The starting design is a nanobody (VHH) that sits against a mostly helical face of its target, a pyrin domain-containing protein from Sauria. All structures and binding outcomes described here come from a structure prediction model, and none has been measured in an assay.

Target sequence: MEKTITDSLVSTLENLRENELKKFKLKLHEFPVKKGYDNIPRGTLEKADVVDLSLLLLNFYTRDYAVQVTAEVLRTINCRDEAERLLGHCRKGTNHTF

Starting design: QVQLQESGGGLVQPGGSLRLSCAASGFTFSGDYLLWVRQAPEKGLEWVSTIIGKYGGTYYKDSVKGRFTVSRDNAKNTLYLQMNSLKPEDAAQYYCAKFDPDGDYDEPGPFGNGYRGQGTQVTVSS

Here is the predicted structure of the unmutated complex.
């Protein structure tokens, strides 16, 4: 069974150190989202634990864009390995070799 | 088939209160991600409040925090938004919506990829 996108976001974010998670939330609030989307408010991000944060990302940005936003914010805070691992996991379900 | 029907809107004076209801059918309430969004004239959809899962948190747009309370009654399959201390800026068409974070959606956008009802109008006289 393949991991859901929700599972991948949770596992990625729960492995962040406390200071990295704080940076993630700050940069996520500031992230220049595509037209048609809104940024998640700062107060909401500050309250959310990792599980709720993952669900908020999916709610605000939907599946594919939520993963893209998460990966780009991770790169911004120097968590590049975590970003590439997330992208690899999420692509596994869509990049099957026929 | 998922159906959502909002009610409880109306005309209220600034500082007044309203309680919106959203009757839901056609899905299992367990694990649902339910939210309120609103749309004022000449504006796009704006997120208001989310209640996440059975035991998850409640989250609010900063401008309504402390004034609005989202809740749900799983036995009645009903989502609520208690709105206190209403301001003219809160006047809008209010929609409830259901979101499945692992679902397949055709349309991207803030909160627009789930199911939502027809809405209920909240008017705040100035």
């Amino acid at each position: 069974m393949e991991k859901t996108i929700t599972d991948s976001l949770v596992s990625t974010l729960e492995n962040l150190r406390e200071n990295e998670l704080k940076k993630f939330k700050l940069k996520l609030h500031e992230f220049p989202v595509k037209k048609g989307y809104d940024n998640i408010p700062r107060g909401t991000l500050e309250k959310a634990d990792v599980v709720d944060l993952s669900l908020l990302l999916l709610n605000f940005y939907t599946r594919d864009y939520a993963v893209q936003v998460t990966a780009e914010v991770l790169r911004t805070i120097n968590c590049r390995d975590e970003a590439e691992r997330l992208l690899g996991h999420c692509r596994k379900g869509t990049n099957h070799t026929f | 088939q998922v159906q959502l029907q909002e009610s409880g809107g109306g005309l209220v004076q600034p500082g007044g209160s309203l309680r919106l209801s959203c009757a839901a059918s056609g899905f299992t309430f367990s694990g649902d991600y339910l939210l309120w969004v609103r749309q004022a004239p000449e504006k796009g959809l704006e997120w208001v409040s989310t209640i996440i899962g059975k035991y998850g948190g409640t989250y609010y747009k900063d401008s309504v925090k402390g004034r609005f309370t989202v809740s749900r009654d799983n036995a009645k399959n009903t989502l609520y938004l208690q709105m206190n201390s209403l301001k003219p800026e809160d006047a809008a068409q209010y929609y409830c919506a259901k979101f499945d974070p692992d679902g397949d959606y055709d349309e991207p956008g803030p909160f627009g990829n789930g199911y939502r009802g027809q809405g209920t109008q909240v008017t705040v006289s100035s």

Residues are numbered sequentially along each chain, without an antibody numbering scheme. In the binder's CDR1, Tyr33 rests on target Leu55. In CDR2, Ile52 lies against target Asp52, Leu55 and Leu56, while Tyr59 spreads over target Thr44, Lys47, Ala48, Asp52 and Leu56 and hydrogen bonds to the aspartate. The backbones of binder Gly57, Thr58 and Tyr60 bond to target Asp52, Lys47 and Thr44, respectively, and framework Trp47 covers target Pro41 and Phe60. In CDR3, Phe99 meets target Leu58 and Asn59, Pro101 meets target Leu55 and Leu58, and Pro108 leans on target Tyr37. Binder Asp102 reaches target Thr4, Thr6 and Arg63, and binder Asp104 forms a salt bridge with that arginine. Each round makes one or two swaps in the running best, initially this design, and is judged against it.

Round 1 puts alanine in place of Gly57 and glutamate in place of Asp102. The variant is predicted to bind worse. Gly57 bonds to target Asp52 through its backbone, and Asp102 hydrogen bonds to both the side chain and the backbone of target Thr6. A longer acid could overshoot that threonine, but the model cannot place the variant reliably, and the two swaps cannot be judged separately.

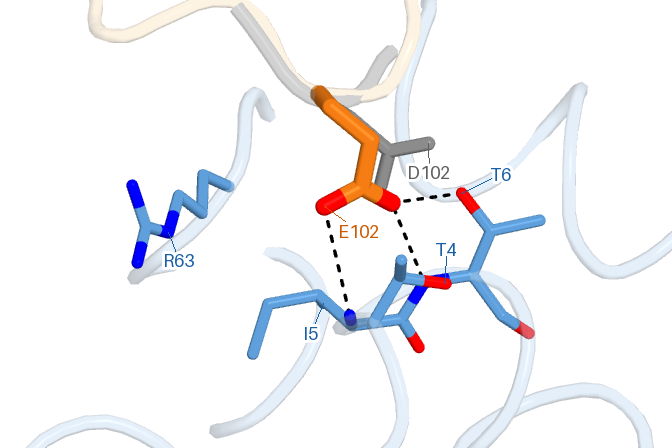
Glutamate (orange) in place of binder Asp102 (gray), with target Thr4, Ile5, Thr6 and Arg63 in blue. The close-ups each come from a single predicted structure, whose polar contacts are dashed; only those that persist from model to model count as bonds in the text.

Round 2 tries tryptophan in place of Phe111, in CDR3, and the swap is predicted to be damaging. The phenylalanine only grazes target Asn59, and the tryptophan variant has no dependable pose. So slight a contact explains little, although the larger ring system may be hard to accommodate.

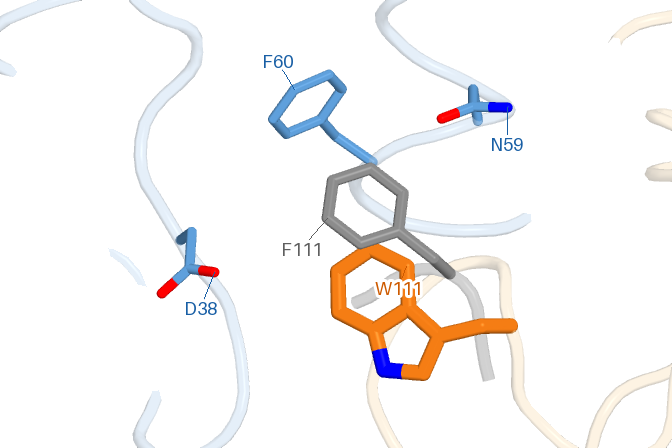
Tryptophan in place of binder Phe111, near target Asp38, Asn59 and Phe60.

Round 3 combines histidine in place of Asp102 with tryptophan in place of Pro110. By the model, this design is far less likely to bind, and its position on the target is uncertain. Histidine removes the carboxylate that bonds to target Thr6, while tryptophan adds a great deal of bulk where proline just brushes target Phe60. Either change could be responsible.

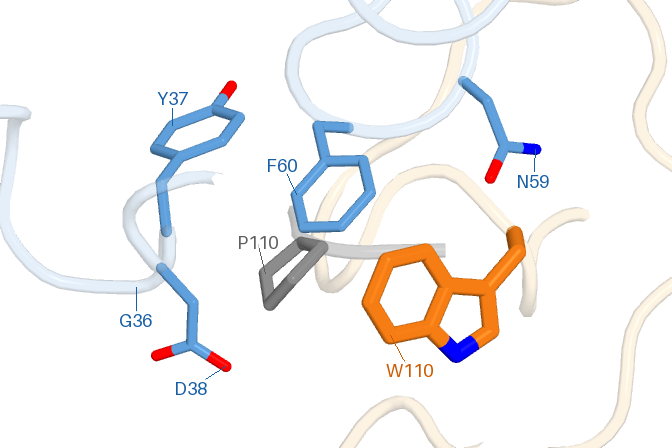
Tryptophan in place of binder Pro110, laid onto the earlier design's pose beside target Gly36, Tyr37, Asp38, Asn59 and Phe60.

Round 4 sets phenylalanine in place of Tyr33. The variant is predicted to bind far better and becomes the running best. Where tyrosine touches only target Leu55, phenylalanine lies against Leu55, Leu56 and Asn59. The side chains differ by a single hydroxyl, which suggests that this leucine patch prefers a ring with no polar tip to bury. Elsewhere, binder Thr58 gains a side-chain hydrogen bond to target Lys47 and binder Tyr105 settles on target Thr62 and Arg63, while Asp102 gives up a bond to target Thr6.

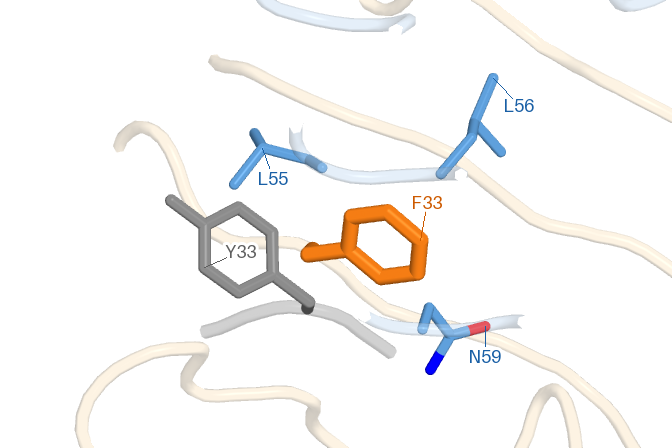
Phenylalanine in place of binder Tyr33, with target Leu55, Leu56 and Asn59.

Round 5 brings tryptophan in place of Phe33 and histidine in place of Tyr59. The result is far inferior by the score, with no trustworthy pose. Tryptophan may be too large for the patch at target Leu55 and Leu56, and histidine may fail to reproduce the tyrosine's broad packing and its bond to target Asp52. The pairing leaves open how much each contributes.

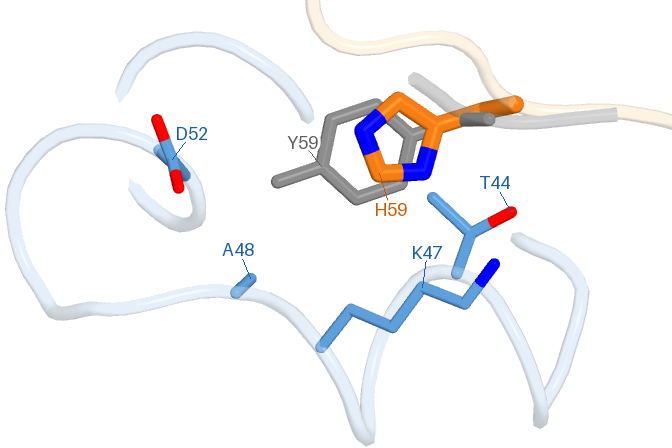
Histidine in place of binder Tyr59, with target Thr44, Lys47, Ala48 and Asp52.

In round 6, alanine in place of Pro101 is predicted to be severely damaging. In the running best, the proline sits on target Leu55 and its backbone bonds to target Arg63. The alanine variant cannot be positioned with confidence. Alanine offers less nonpolar surface and frees a backbone that proline restrains, so both packing and the shape of CDR3 may suffer.

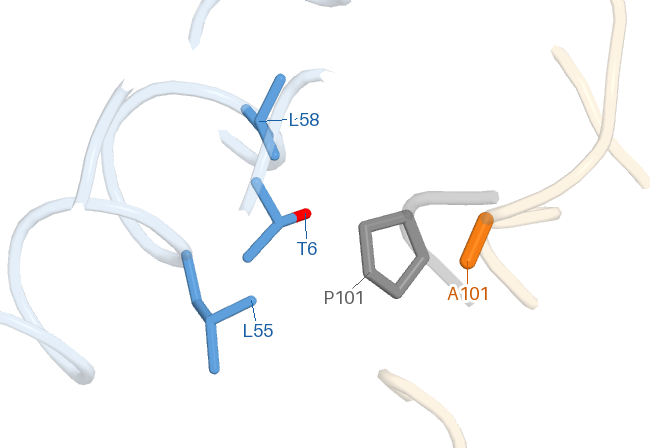
Alanine in place of binder Pro101, near target Thr6, Leu55 and Leu58.

Round 7 tests histidine in place of Pro101, and predicted binding is again far worse. No clear arrangement replaces the proline's contact with target Leu55. Since a smaller and a larger residue both fare badly, the likely requirement is proline's compact ring and the bend it imposes.

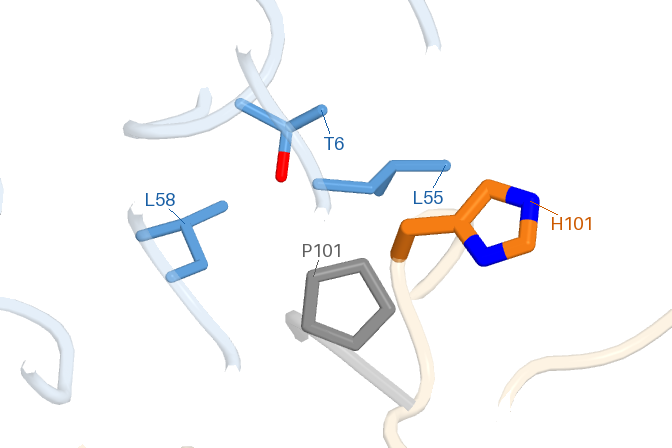
Histidine in place of binder Pro101, near target Thr6, Leu55 and Leu58.

With tryptophan in place of Tyr59, the design of round 8 is much less likely to bind, by the model. Tyrosine lies across target Thr44, Lys47, Ala48 and Asp52, whereas the variant finds no settled pose. Tryptophan is also aromatic, but it is wider and carries its hydrogen bond donor elsewhere, so it probably cannot fit this surface and reach the aspartate at once.

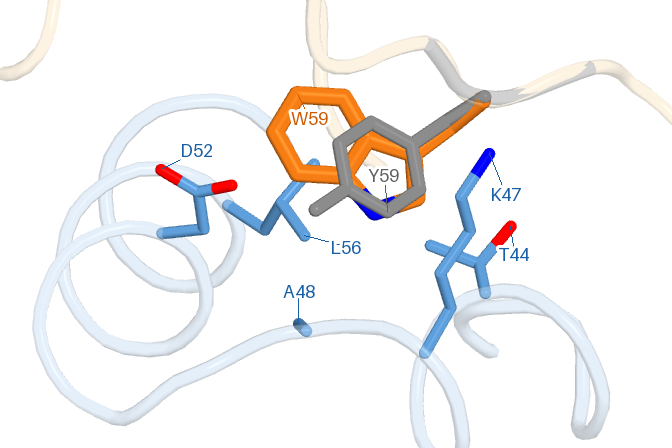
Tryptophan in place of binder Tyr59, laid onto the earlier design's pose with target Thr44, Lys47, Ala48, Asp52 and Leu56.

Round 9 puts serine in place of Tyr59. This too is far inferior by the score, and the complex is poorly defined. Serine keeps a hydroxyl but lacks the ring that covers the target and holds that hydroxyl out toward target Asp52. Together with the histidine and tryptophan variants, it suggests that the site needs tyrosine's particular shape and reach.

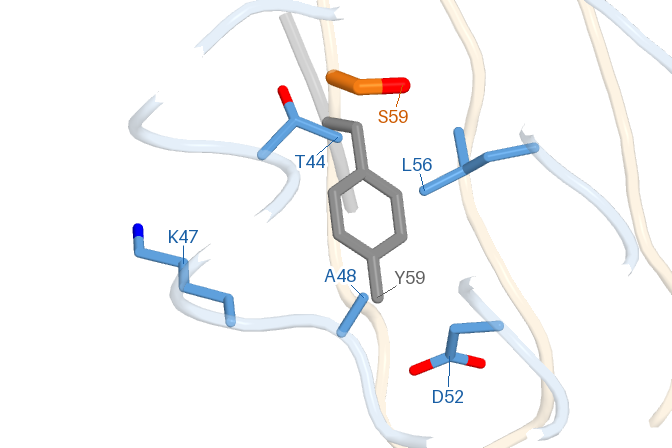
Serine in place of binder Tyr59, with target Thr44, Lys47, Ala48, Asp52 and Leu56.

Round 10 introduces tyrosine in place of Phe99, and the variant is predicted to bind far worse. Phe99 presses against target Leu58 and Asn59, and with tyrosine the model loses confidence in the pose. The added hydroxyl plausibly has too little room or no partner, echoing the preference at binder position 33.

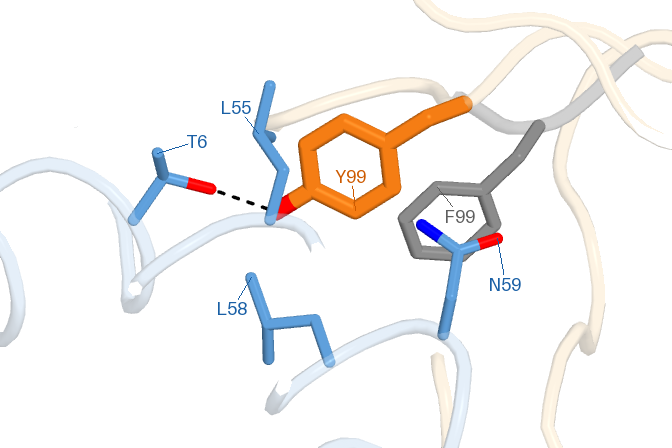
Tyrosine in place of binder Phe99, with target Thr6, Leu55, Leu58 and Asn59.

Round 11 pairs arginine in place of Tyr55 with asparagine in place of Gly57, both in CDR2. The pair is predicted to be advantageous and is carried forward. Gly57 makes only glancing contact with target Asp52 at this stage, whereas Asn57 hydrogen bonds to it. Neither residue at binder position 55 touches the target consistently. Farther away, binder Phe111 closes onto target Asn59 and Phe60 and forms a backbone-to-backbone bond with the former, while the Thr58 and Tyr105 contacts gained in round 4 disappear. The asparagine offers the more visible explanation, but neither swap can be credited alone.

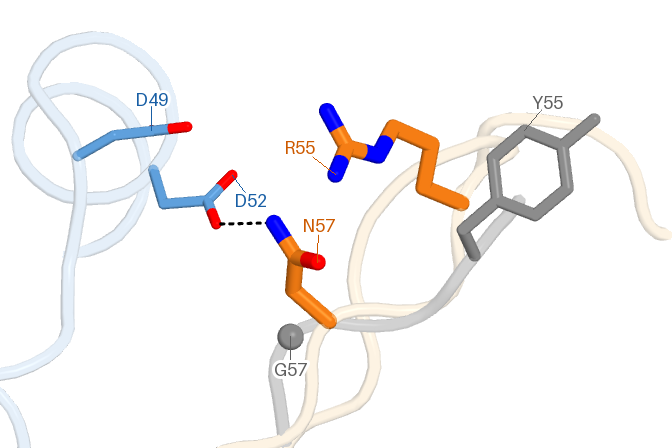
Asparagine in place of binder Gly57 and arginine in place of binder Tyr55, with target Asp49 and Asp52.

In round 12, glutamine in place of Glu107 is predicted to be tolerated, with about the same standing, so the running best keeps its glutamate. Neither side chain holds a lasting contact with the target, which may be why removing the charge matters little. Binder Tyr105 regains target Arg63, while Phe111 loses its packing against target Asn59.

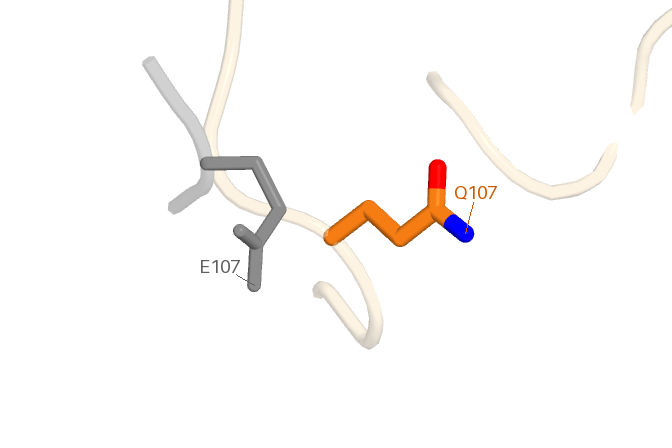
Glutamine in place of binder Glu107, with the old binder laid onto the new pose and no target residue close enough to draw.

Round 13 tries tyrosine in place of Asn57. The model finds this variant far less likely to bind and gives it no reliable placement. The small amide that bonds to target Asp52 gives way to a large ring, which may crowd the point where CDR2 meets the target helix.

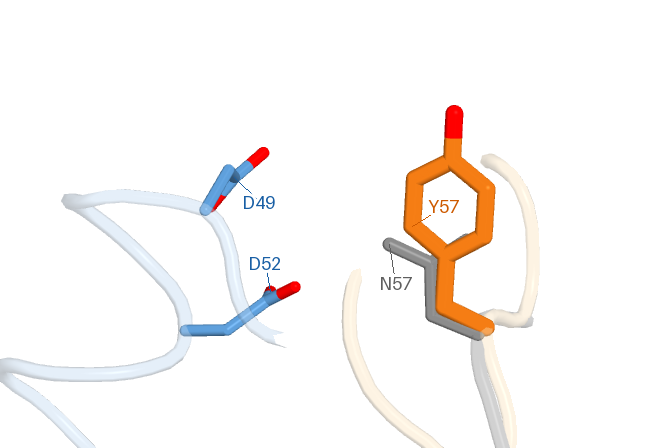
Tyrosine in place of binder Asn57, near target Asp49 and Asp52.

Round 14 sets serine in place of Pro110. The variant is superior by the score and takes over as the running best. Proline skims target Gly36, Tyr37, Asn59 and Phe60, and serine makes no persistent contact, so the benefit seems indirect. Binder Thr58 recovers its side-chain bond to target Lys47, and Tyr105 returns to target Thr62 and Arg63. Binder Phe111 loses its bond to the backbone of target Asn59 but still packs against that residue and bonds to its side chain. A small, flexible residue here may let CDR3 settle more comfortably.

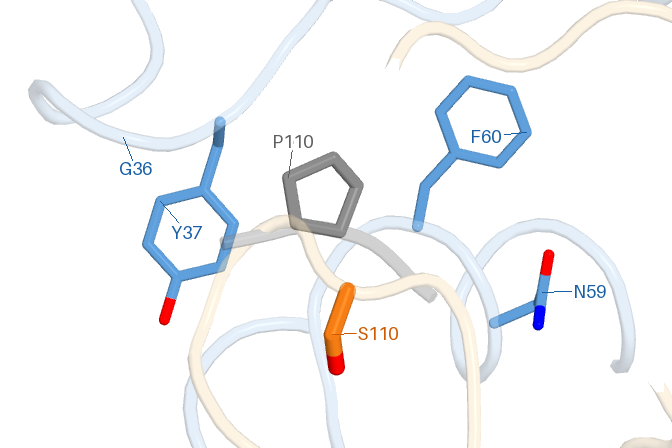
Serine in place of binder Pro110, with target Gly36, Tyr37, Asn59 and Phe60.

Round 15 puts asparagine in place of both Pro108 and Phe111, a combination predicted to be highly damaging. In the running best, the proline rests on target Tyr37 and the phenylalanine on target Asn59 and Phe60. The variant has no convincing pose. Polar amides are probably poor substitutes against the target's aromatic rings, though the cost cannot be divided between the swaps.

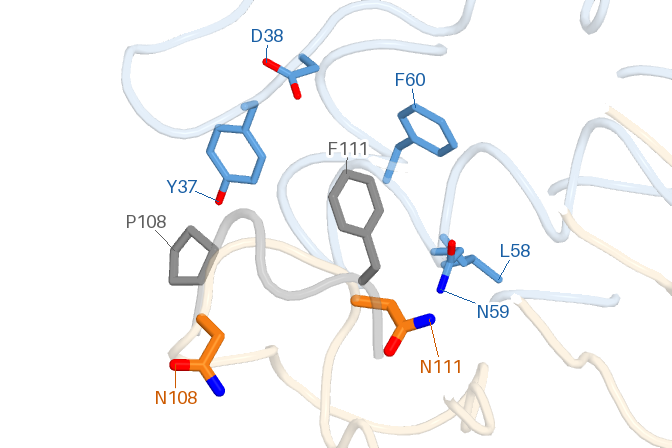
Asparagine in place of binder Pro108 and Phe111, laid onto the earlier design's pose with target Tyr37, Asp38, Leu58, Asn59 and Phe60.

Round 16 tests serine in place of Phe99, and the design is predicted to bind far worse. Serine hydrogen bonds to target Asn59, but the ring's packing against Leu58 and Asn59 is gone. Binder Ile52 gains contact with target Leu55, and binder Arg55 forms a salt bridge with target Asp49 and touches Val51. Meanwhile Thr58 loses its side-chain bond to target Lys47, and binder Gly103 and Tyr105 let go of target Arg63. The new contacts apparently cannot make up for the missing ring and the looser hold of CDR3.

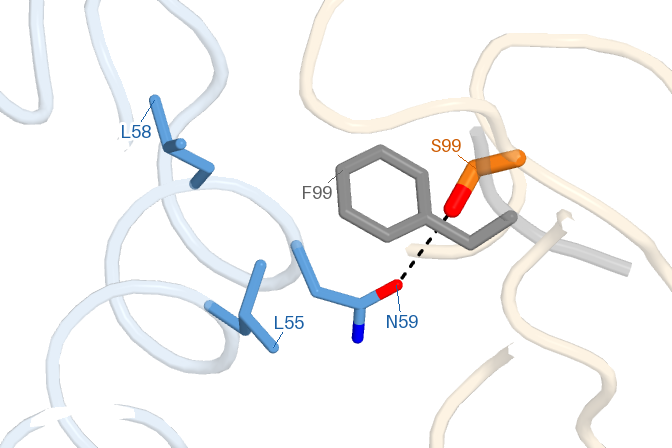
Serine in place of binder Phe99, with target Leu55, Leu58 and Asn59.

Round 17 combines asparagine in place of Phe99 with tyrosine in place of Phe111. By the score, the variant is far inferior. Asn99 scarcely reaches target Leu58 and Asn59, and Tyr111 bonds to target Asp38 instead of lying on Asn59 and Phe60. Binder Gly109 gains a backbone bond with target Gly36, and Thr58 loses its side-chain bond to target Lys47. Exchanging aromatic packing for hydrogen bonds again looks unfavorable, although neither swap is isolated.

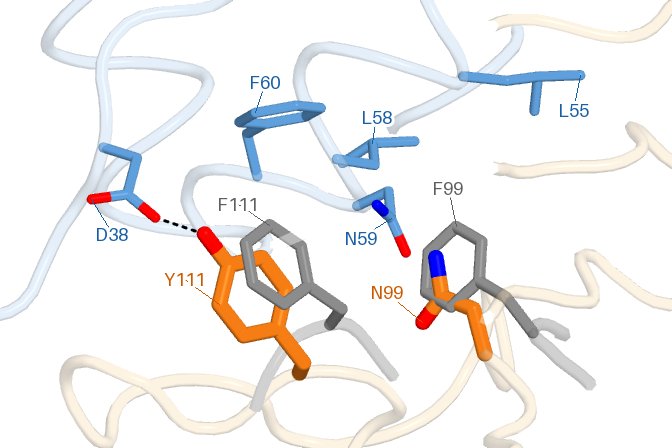
Tyrosine in place of binder Phe111 and asparagine in place of binder Phe99, with target Asp38, Leu55, Leu58, Asn59 and Phe60.

Round 18 brings tyrosine in place of Phe99 and leucine in place of Phe111. Predicted binding is far worse, and the pose is unresolved. Both phenylalanines that meet target Asn59 are replaced. Tyrosine at position 99 is very damaging by itself in round 10 and could account for the result, so little can be concluded about the leucine.

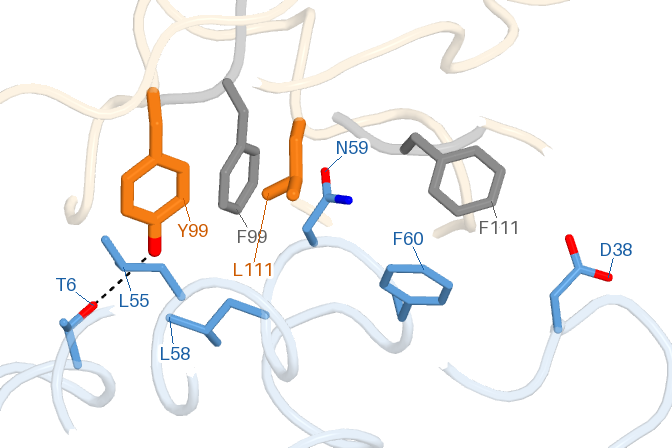
Tyrosine in place of binder Phe99 and leucine in place of binder Phe111, with target Thr6, Asp38, Leu55, Leu58, Asn59 and Phe60.

Round 19 puts serine in place of Asn57. The swap is predicted to be roughly neutral, and the running best retains asparagine. Serine only brushes target Asp52, so the asparagine's hydrogen bond appears dispensable. Set beside the tyrosine variant, this suggests that modest size matters more here, and it cautions against attributing the gain in round 11 to that bond.

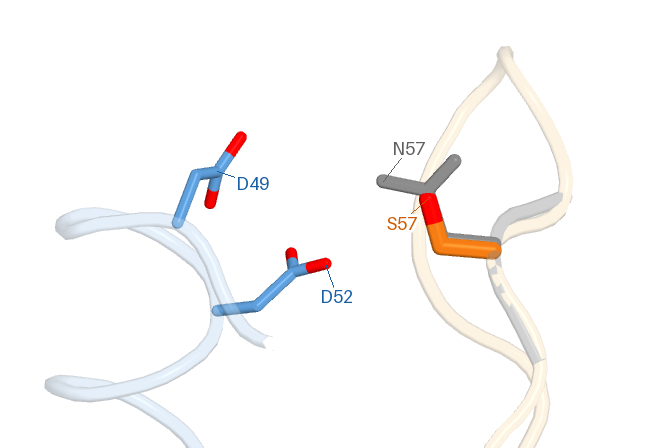
Serine in place of binder Asn57, near target Asp49 and Asp52.

The best design overall is that of round 14, which has a confidently modelled interface and is predicted to bind far better than the start. It carries phenylalanine in place of Tyr33, arginine in place of Tyr55, asparagine in place of Gly57 and serine in place of Pro110.

Final design: QVQLQESGGGLVQPGGSLRLSCAASGFTFSGDFLLWVRQAPEKGLEWVSTIIGKRGNTYYKDSVKGRFTVSRDNAKNTLYLQMNSLKPEDAAQYYCAKFDPDGDYDEPGSFGNGYRGQGTQVTVSS

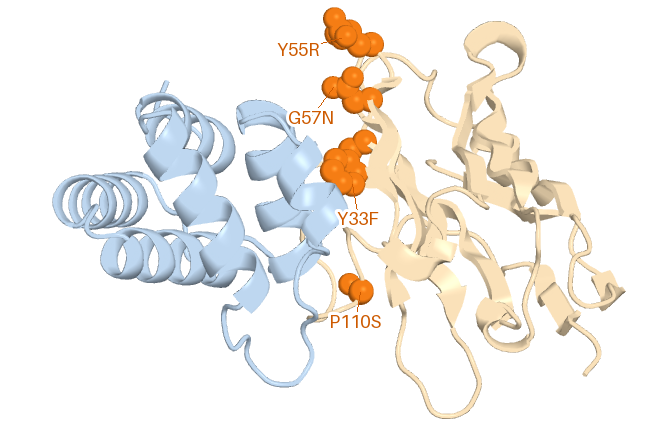
The whole final complex, with the target in pale blue, the binder in pale orange and the side chains that differ from the start as orange spheres.

For this target, the predictions favor nonpolar rings over the helical stretch formed by Leu55, Leu56, Leu58, Asn59 and Phe60. The binder supplies them with phenylalanine at positions 33, 99 and 111 and proline at 101. Beside this patch, they favor tyrosine at binder position 59, covering target Thr44, Lys47 and Ala48 while bonding to Asp52. Binder Trp47, Ile52, Thr58, Tyr60, Gly103, Tyr105 and Pro108 complete the modelled interface, although none is varied on its own. At the margins, a small polar residue suits position 57, serine is preferred to proline at 110, and position 107 accepts glutamate or glutamine.

The predictions argue against a hydroxyl on the ring at binder position 33 or 99, extra bulk at 57 or 111, and the replacement of Tyr59 or Pro101. They also disfavor giving up a well-packed aromatic ring for a polar side chain, even when the replacement makes a new hydrogen bond.